Q: What is the target, and what are the starting sequences?

A: It is an ATP-cone domain-containing protein from Chloroflexota, and the binder is a nanobody of 126 residues.

Q: Here is the target sequence: MEKTILALHPDPTKQGVQIEKSKYDVVRSAIIAMLKSNGSMSFTDLGNAVEDRLRKSFDGSILWYYTTVKLDLEARKEIRRVPKTSPQMIELAG

And the starting nanobody: EVQLVESGGGLVQPGGSLRLSCAASGFTFDEDVVIHWVRRAPGKGEELVARILPQLGLTYYADSVKGRFTISADISKNTAYLQMNSLRVEDTAVYYCARGDVHLAFLPDSISADHWGQGTLVTVSS

Computed backbone of the complex, before any changes:
């Protein structure tokens, strides 16, 4: 039985989605690693970097998982959106 | 007020093409916004046709339309599109666009959306 985690949505009125913990952890680690190495990154650039990092080792759609885990990390305040940027920039929260 | 307005439906012969538009107002295509095209044929339930996350251009297609239909979005015009090529009689349906979020990609066979358009009729007939 594969362990799952509830991936949260930053909007508290929305329910999260249960996803495989193994996939969550891999994508989370990639997001955090990219932001540590590069500082702030746009939503699109971060997604492409995560996809490049995980390309051959990930079972499933990397970018759909990326978007889901990115929202979760914002909800948990591990990352944040840089205000009033276009495109949206993302950075580590602390 | 959130609105989705479909256009571009009509009568076309098998093998023909149509391009549907979904003009959105009252919200923007943010990073968590997904737009669906859903169809309902007479006497049948809803069938997901395609979805797009406009910010990444990330798409999904039902097997029944893969290779024939293309979903796209223009963020600056707040509009999504469905290019339908090689149309078949079984594509006849009312086509709706609907707004959802990224979590819908993980809900198999679910078409959960918070706003729907009025629909546009596509008839494919000889």
């Amino acid at each position: 039985m594969e362990k799952t985690i509830l991936a949260l949505h930053p909007d508290p009125t929305k329910q999260g989605v249960q996803i495989e913990k193994s996939k969550y952890d891999v994508v989370r680690s990639a997001i955090i690693a990219m932001l540590k190495s590069n500082g702030s990154m746009s939503f699109t650039d971060l997604g492409n970097a995560v996809e490049d990092r995980l390309r051959k080792s990930f079972d499933g759609s990397i970018l759909w998982y990326y978007t889901t885990v990115k929202l979760d990390l914002e909800a948990r305040k591990e990352i944040r959106r840089v205000p009033k940027t276009s495109p949206q920039m993302i950075e580590l929260a602390g | 007020e959130v609105q989705l307005v479909e256009s571009g439906g009509g009568l076309v012969q098998p093998g023909g093409s149509l391009r549907l538009s979904c003009a959105a107002s009252g919200f923007t295509f943010d990073e968590d916004v997904v737009i669906h095209w859903v169809r309902r044929a007479p006497g049948k339930g809803e069938e997901l046709v395609a979805r797009i996350l406009p910010q990444l251009g990330l798409t999904y297609y039902a097997d029944s339309v893969k290779g024939r239909f293309t979903i796209s979005a223009d963020i600056s015009k707040n509009t999504a599109y469905l290019q339908m090529n090689s149309l078949r009689v079984e594509d006849t349906a009312v086509y709706y666009c609907a707004r959802g979020d990224v979590h819908l990609a993980f809900l198999p066979d679910s078409i959960s959306a918070d706003h729907w358009g009025q629909g546009t009729l596509v008839t494919v007939s000889s």

Where do they meet?

A: The site spans helical target residues, including Phe43 and much of Leu63 to Leu71, with His9, Val17, Ile19 and Arg81 on loops and strands. Numbering runs sequentially along each chain, without an antibody scheme. All structures and outcomes here are computed, not measured.

Q: Is the nanobody predicted to bind better with Leu58 to Ala, in CDR2?

A: Yes, better, and this mutant becomes the current lead. Alanine still touches the target's Leu63 and Trp64, although binder residues 53 and 56 each lose a contact. A small side chain may simply fit more easily here.

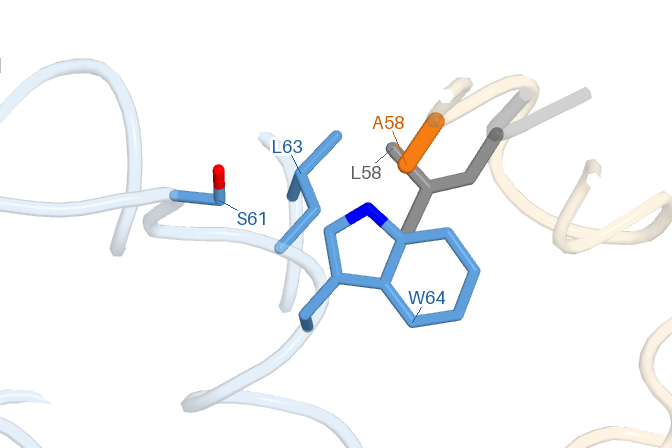
Leu58 to Ala, with the old side chain gray, the new one orange, and target Ser61, Leu63 and Trp64 blue. In every panel, a dashed line is a polar contact in that particular model; the text goes by what most predictions agree on, which may be fewer bonds.

Q: With Gly57 to Ser in CDR2 and His103 to Leu in CDR3, is it expected to bind less or more avidly than the current lead?

A: About equally, so neither is kept. Position 57 has no lasting contact either way. Leu103 stays against target His9 and Val17, trading Gly16 and a hydrogen bond to the Gln15 backbone for contact with Thr68.

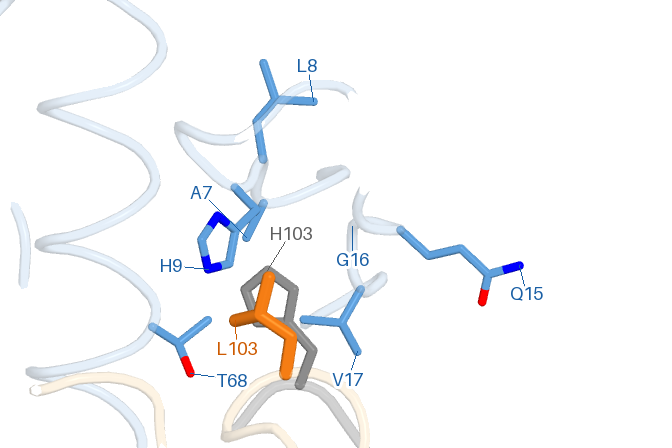
His103 to Leu, near target His9, Gln15, Val17 and Thr68.

Q: Does Leu56 to Val, in CDR2, make the modelled binder stick better?

A: No, predicted binding stays roughly where it was, and leucine remains. The shorter valine holds target Phe43 and Leu63 but loses Tyr66. A new backbone hydrogen bond from binder Gln55 to target Thr44 may compensate.

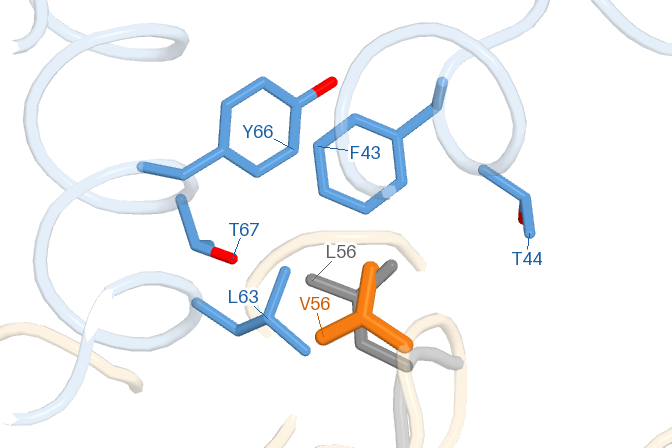
Leu56 to Val, beside target Phe43, Leu63 and Tyr66.

Q: Does predicted binding improve with Asp32 to Gln, in CDR1, plus Leu56 to His?

A: No, it is far worse. In the current lead, Asp32 hydrogen-bonds to target His9 and pairs with Lys14, while Leu56 rests on target Phe43, Leu63 and Tyr66. The mutant cannot be placed reliably, so disruption of either patch is only a guess.

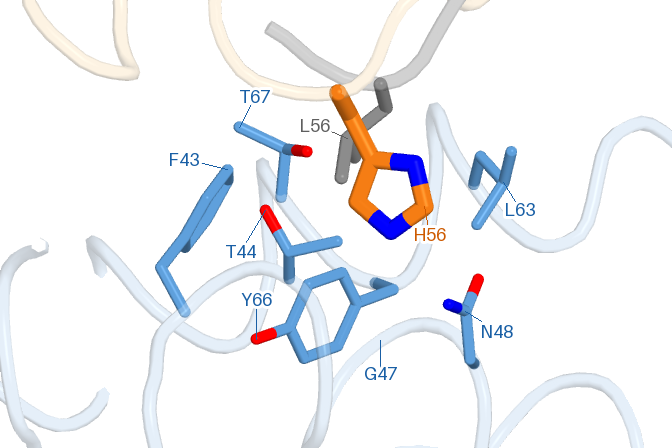
Leu56 to His, with target Phe43, Thr44, Leu63 and Tyr66.

Q: Should Glu31 to Met, in CDR1, bind less or more avidly in the prediction?

A: Less avidly. Methionine touches target Phe43, Lys70 and Gln88 but cannot form glutamate's salt bridge to Lys70, and binder Phe106 loses target Trp64. The negative charge seems worth having, even with the target's Glu74 nearby.

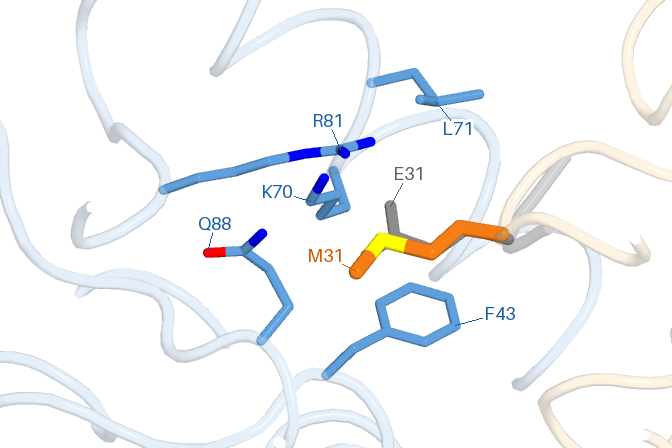
Glu31 to Met, near target Phe43, Lys70 and Gln88.

Q: Are Leu53 to Phe in CDR2 and Ala105 to Met in CDR3 expected to help it stick?

A: No, they make predicted binding far worse. Both original residues lie against target Trp64, and the mutant has no dependable bound structure. Larger side chains may crowd that tryptophan, but neither can be blamed alone.

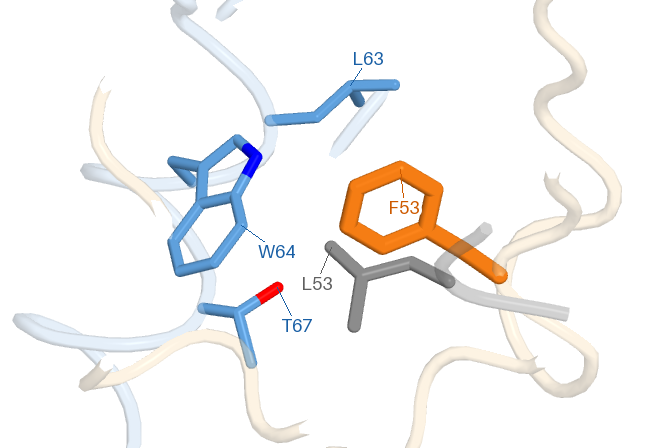
Leu53 to Phe, beside target Leu63, Trp64 and Thr67.

Q: Is computed binding better with Arg51 to Gln in CDR2 and Phe106 to Leu in CDR3?

A: No, about the same, so the current lead stands. Gln51 only grazes target Trp64, where arginine rests. Leu106 keeps target Trp64, Tyr65 and Thr68 but loses Val17 and Ile19. The contacts do not explain why this costs so little.

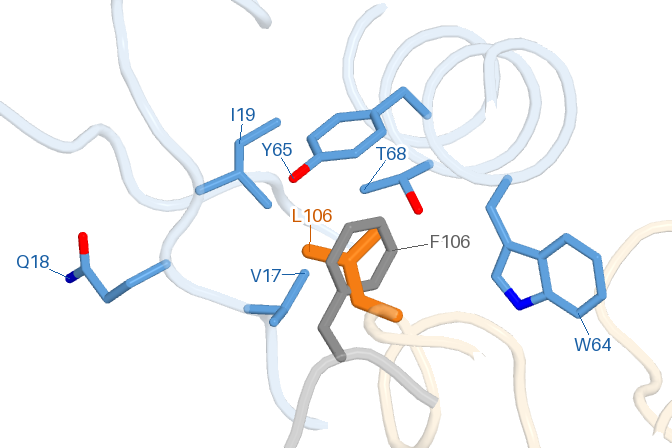
Phe106 to Leu, with target Val17, Ile19, Trp64 and Tyr65.

Q: What about Leu56 to Ile with Phe106 to Tyr: weaker or stronger predicted binding?

A: About equal, and neither is carried forward. Ile56 preserves leucine's contacts and adds target Thr44. Tyr106 keeps target Val17, Ile19 and Tyr65 but leaves Trp64 and Thr68. Gains and losses from these conservative swaps may balance.

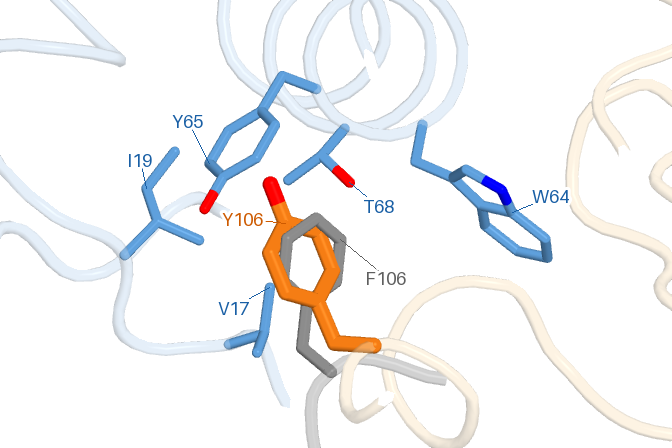
Phe106 to Tyr, near target Val17, Ile19 and Tyr65.

Q: Do Glu31 to Asp and Ala58 to Asp tighten the modelled grip?

A: No, predicted binding hardly moves, and the current lead is unchanged. Asp31 keeps the salt bridge to target Lys70, adding another to Arg81 and a hydrogen bond to Gln88. Asp58 exchanges contact with target Trp64 for a hydrogen bond to Ser61. Extra polar contacts need not pay, perhaps because charged groups must shed water to make them.

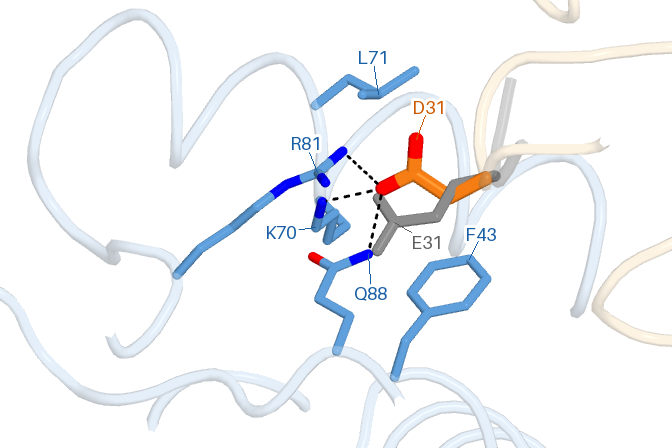
Glu31 to Asp, with target Lys70, Arg81 and Gln88.

Q: Is it predicted to bind better with Leu107 to Arg and Ile111 to Leu, both in CDR3?

A: Yes, better, and both join Ala58 in the current lead. Leu107 has no stable contact, whereas the long, polar arginine hydrogen-bonds to the backbone of target Gly16. Binder Leu56 also gains target Thr44. Position 111 makes no lasting contact, so arginine is the likelier contributor, though the pair is not separated here.

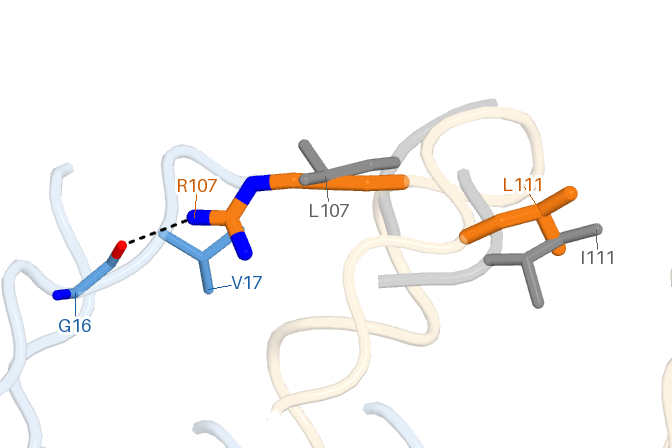
Leu107 to Arg and Ile111 to Leu, with target Gly16 and Val17.

Q: Is a mutant with Glu31 to Trp and Ala58 to Leu expected to bind less or more avidly?

A: Far less avidly, by prediction. Trp31 spreads over target Phe43, Lys70, Arg81, Gln88 and Ile90 but forfeits the salt bridges to Lys70 and Arg81. Leu58 touches the same residues as alanine, while binder Leu56 loses target Leu63. Lost charge and added bulk may both hurt.

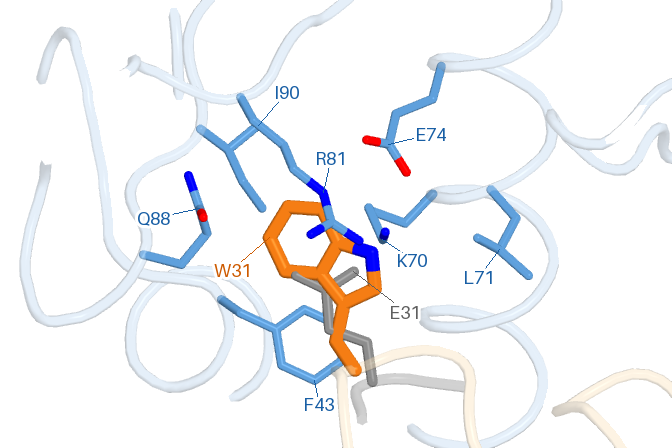
Glu31 to Trp, among target Phe43, Lys70, Arg81 and Ile90.

Q: Do Glu31 to Met and Ala105 to Trp make it stick better in the model?

A: No, they make predicted binding worse. Met31 touches target Lys70 and Arg81 without pairing with their charges. Trp105 stays on target Trp64, but binder Arg51 and Phe106 lose that ring, possibly displaced by the larger group.

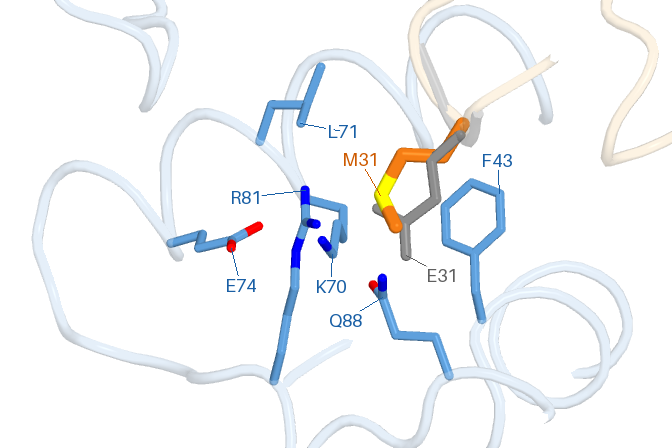
Glu31 to Met, beside target Phe43, Lys70 and Arg81.

Q: Does computed binding improve with Ala105 to Trp and Arg107 to Gln?

A: No, it is worse. Trp105 adds hydrogen bonds to target Thr68 and the Trp64 backbone, but Gln107 loses the bond to target Gly16 and merely brushes Val17. Binder Glu31 also loses its salt bridge to target Lys70. The losses apparently outweigh the new bonds.

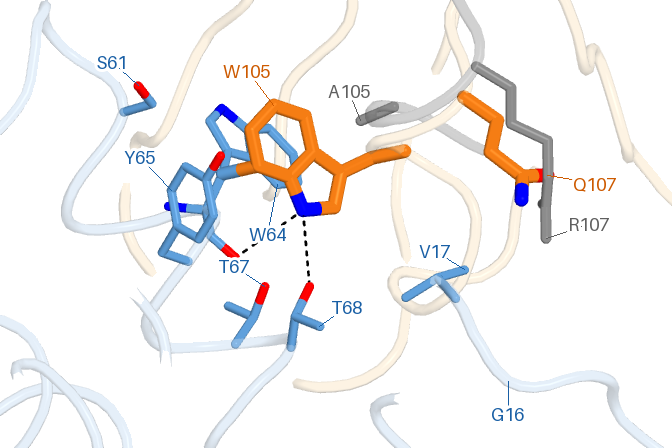
Ala105 to Trp and Arg107 to Gln, with target Gly16, Val17, Trp64 and Thr68.

Q: With Leu104 to Ser and Ala113 to Phe, both in CDR3, is predicted binding less or more avid?

A: More avid, and both enter the current lead. Neither position touches the target consistently, before or after. Binder Val102 gains target Thr68, while binder Asp32 loses its salt bridge to target Lys14. The contacts offer no clear explanation, though the loop's shape might change.

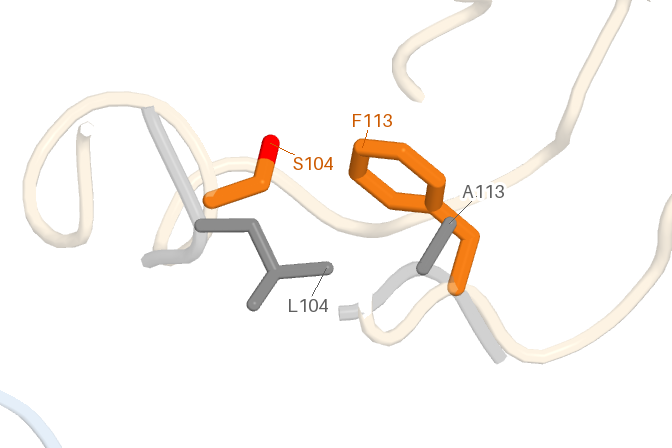
Leu104 to Ser and Ala113 to Phe, with no target residue near enough to draw.

Q: Are Glu31 to Leu and Phe106 to Tyr predicted to strengthen its hold?

A: No, they weaken predicted binding. Leu31 keeps target Phe43 but loses the Lys70 salt bridge. Tyr106 gives up target Trp64 and hydrogen-bonds to Thr68. Since tyrosine is tolerated alongside Ile56, the missing charge is the stronger suspect.

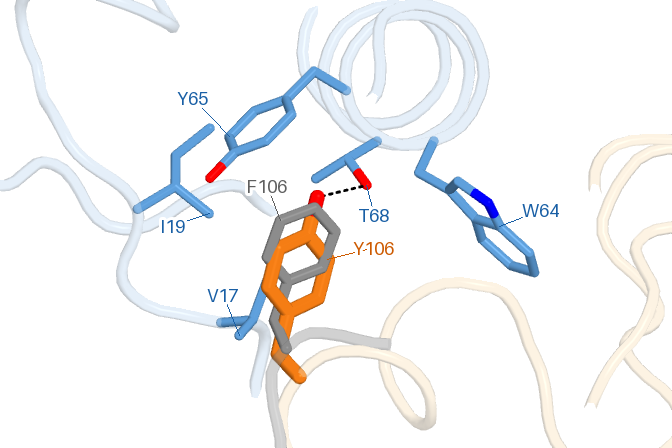
Phe106 to Tyr, beside target Trp64, Tyr65 and Thr68.

Q: Does the modelled nanobody bind better with Ala58 to Asp and Arg107 to Gly?

A: No, far worse in the prediction. Asp58 again swaps target Trp64 for Ser61, and Gly107 has no side chain to reach target Gly16. Binder residues 32, 56 and 102 also lose packing contacts. Glycine may loosen the loop, although the aspartate could share the blame.

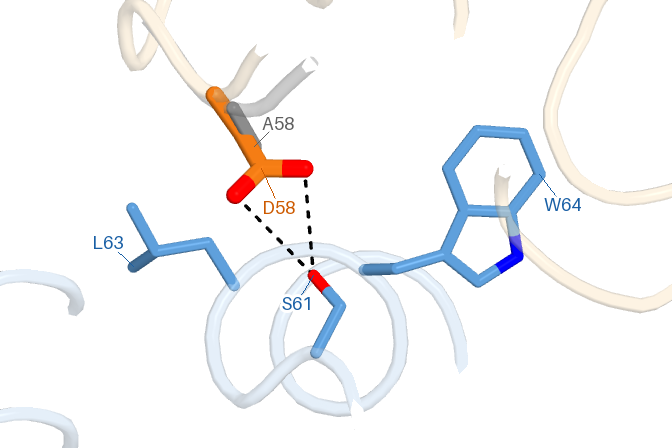
Ala58 to Asp, near target Ser61, Leu63 and Trp64.

Q: And Ala58 to Met with His103 to Ile: is it expected to bind less or more avidly?

A: Far less avidly, as modelled. Met58 reaches nothing new, and binder Leu56 loses target Leu63, as it does beside Leu58. Ile103 loses target His9 and only skims Gln15 to Val17. Crowding at 58, a poor fit for branched isoleucine, or both could be responsible.

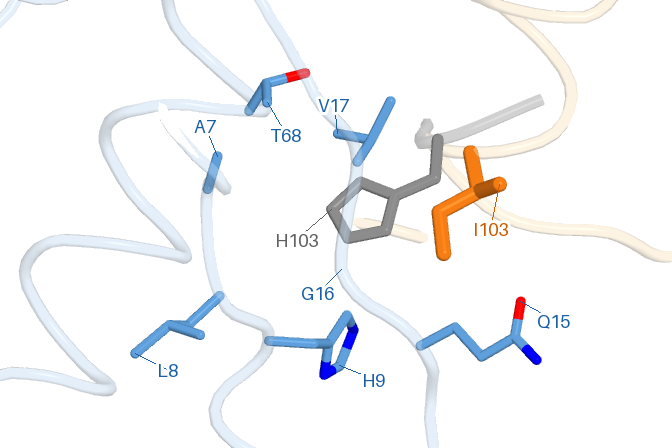
His103 to Ile, with target His9, Gln15, Gly16 and Val17.

Q: Do Arg51 to Ile and Phe106 to Met make it stick better in the prediction?

A: No, computed binding gets worse. Ile51 still meets target Trp64, but Met106 retains only target Trp64 and Tyr65, and binder Val102 loses target Thr68. The tolerated Leu106 mutant also lacks target Val17 and Ile19, so losing Thr68, or placing isoleucine at 51, may matter more.

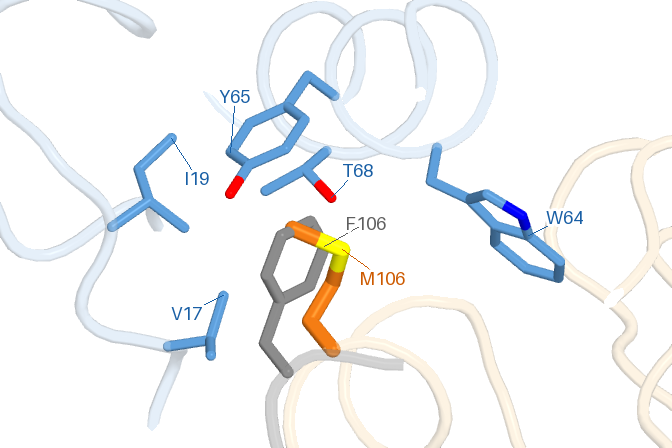
Phe106 to Met, near target Val17, Ile19, Trp64, Tyr65 and Thr68.

Q: Which design ranks best overall?

A: The one combining Leu58 to Ala, Leu104 to Ser, Leu107 to Arg, Ile111 to Leu and Ala113 to Phe. It is predicted to bind far better than the start, with a confidently modelled interface.

Its sequence is: EVQLVESGGGLVQPGGSLRLSCAASGFTFDEDVVIHWVRRAPGKGEELVARILPQLGATYYADSVKGRFTISADISKNTAYLQMNSLRVEDTAVYYCARGDVHSAFRPDSLSFDHWGQGTLVTVSS

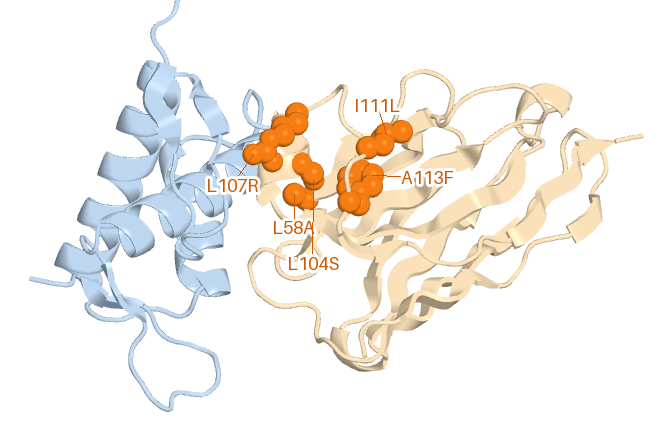
The whole final complex, with the target pale blue, the binder pale orange, and side chains that differ from the start as orange spheres.

Q: What does this target want from a binder?

A: The predictions favor close packing around target Trp64, supplied by binder Val34, Arg51, Leu53, Ala58, Val102, Ala105 and Phe106. Within the binder, they favor a small residue at 58, an aliphatic one at 56, and a large hydrophobic one at 106, where leucine and tyrosine are tolerated in some pairings. Histidine or leucine suits 103.

Around that core, they favor an acid at 31 facing target Lys70 and Arg81, and arginine at 107 reaching the target's Gly16 backbone. Binder Ser104, Leu111 and Phe113 belong to favorable pairs despite lacking lasting contacts.

They argue against hydrophobic replacements at 31 and bulk at 58. On the evidence of paired mutations only, they also disfavor enlarging 53 and 105, removing Arg107, or combining Gln32 with His56. Touching more of the target does not by itself improve predicted binding.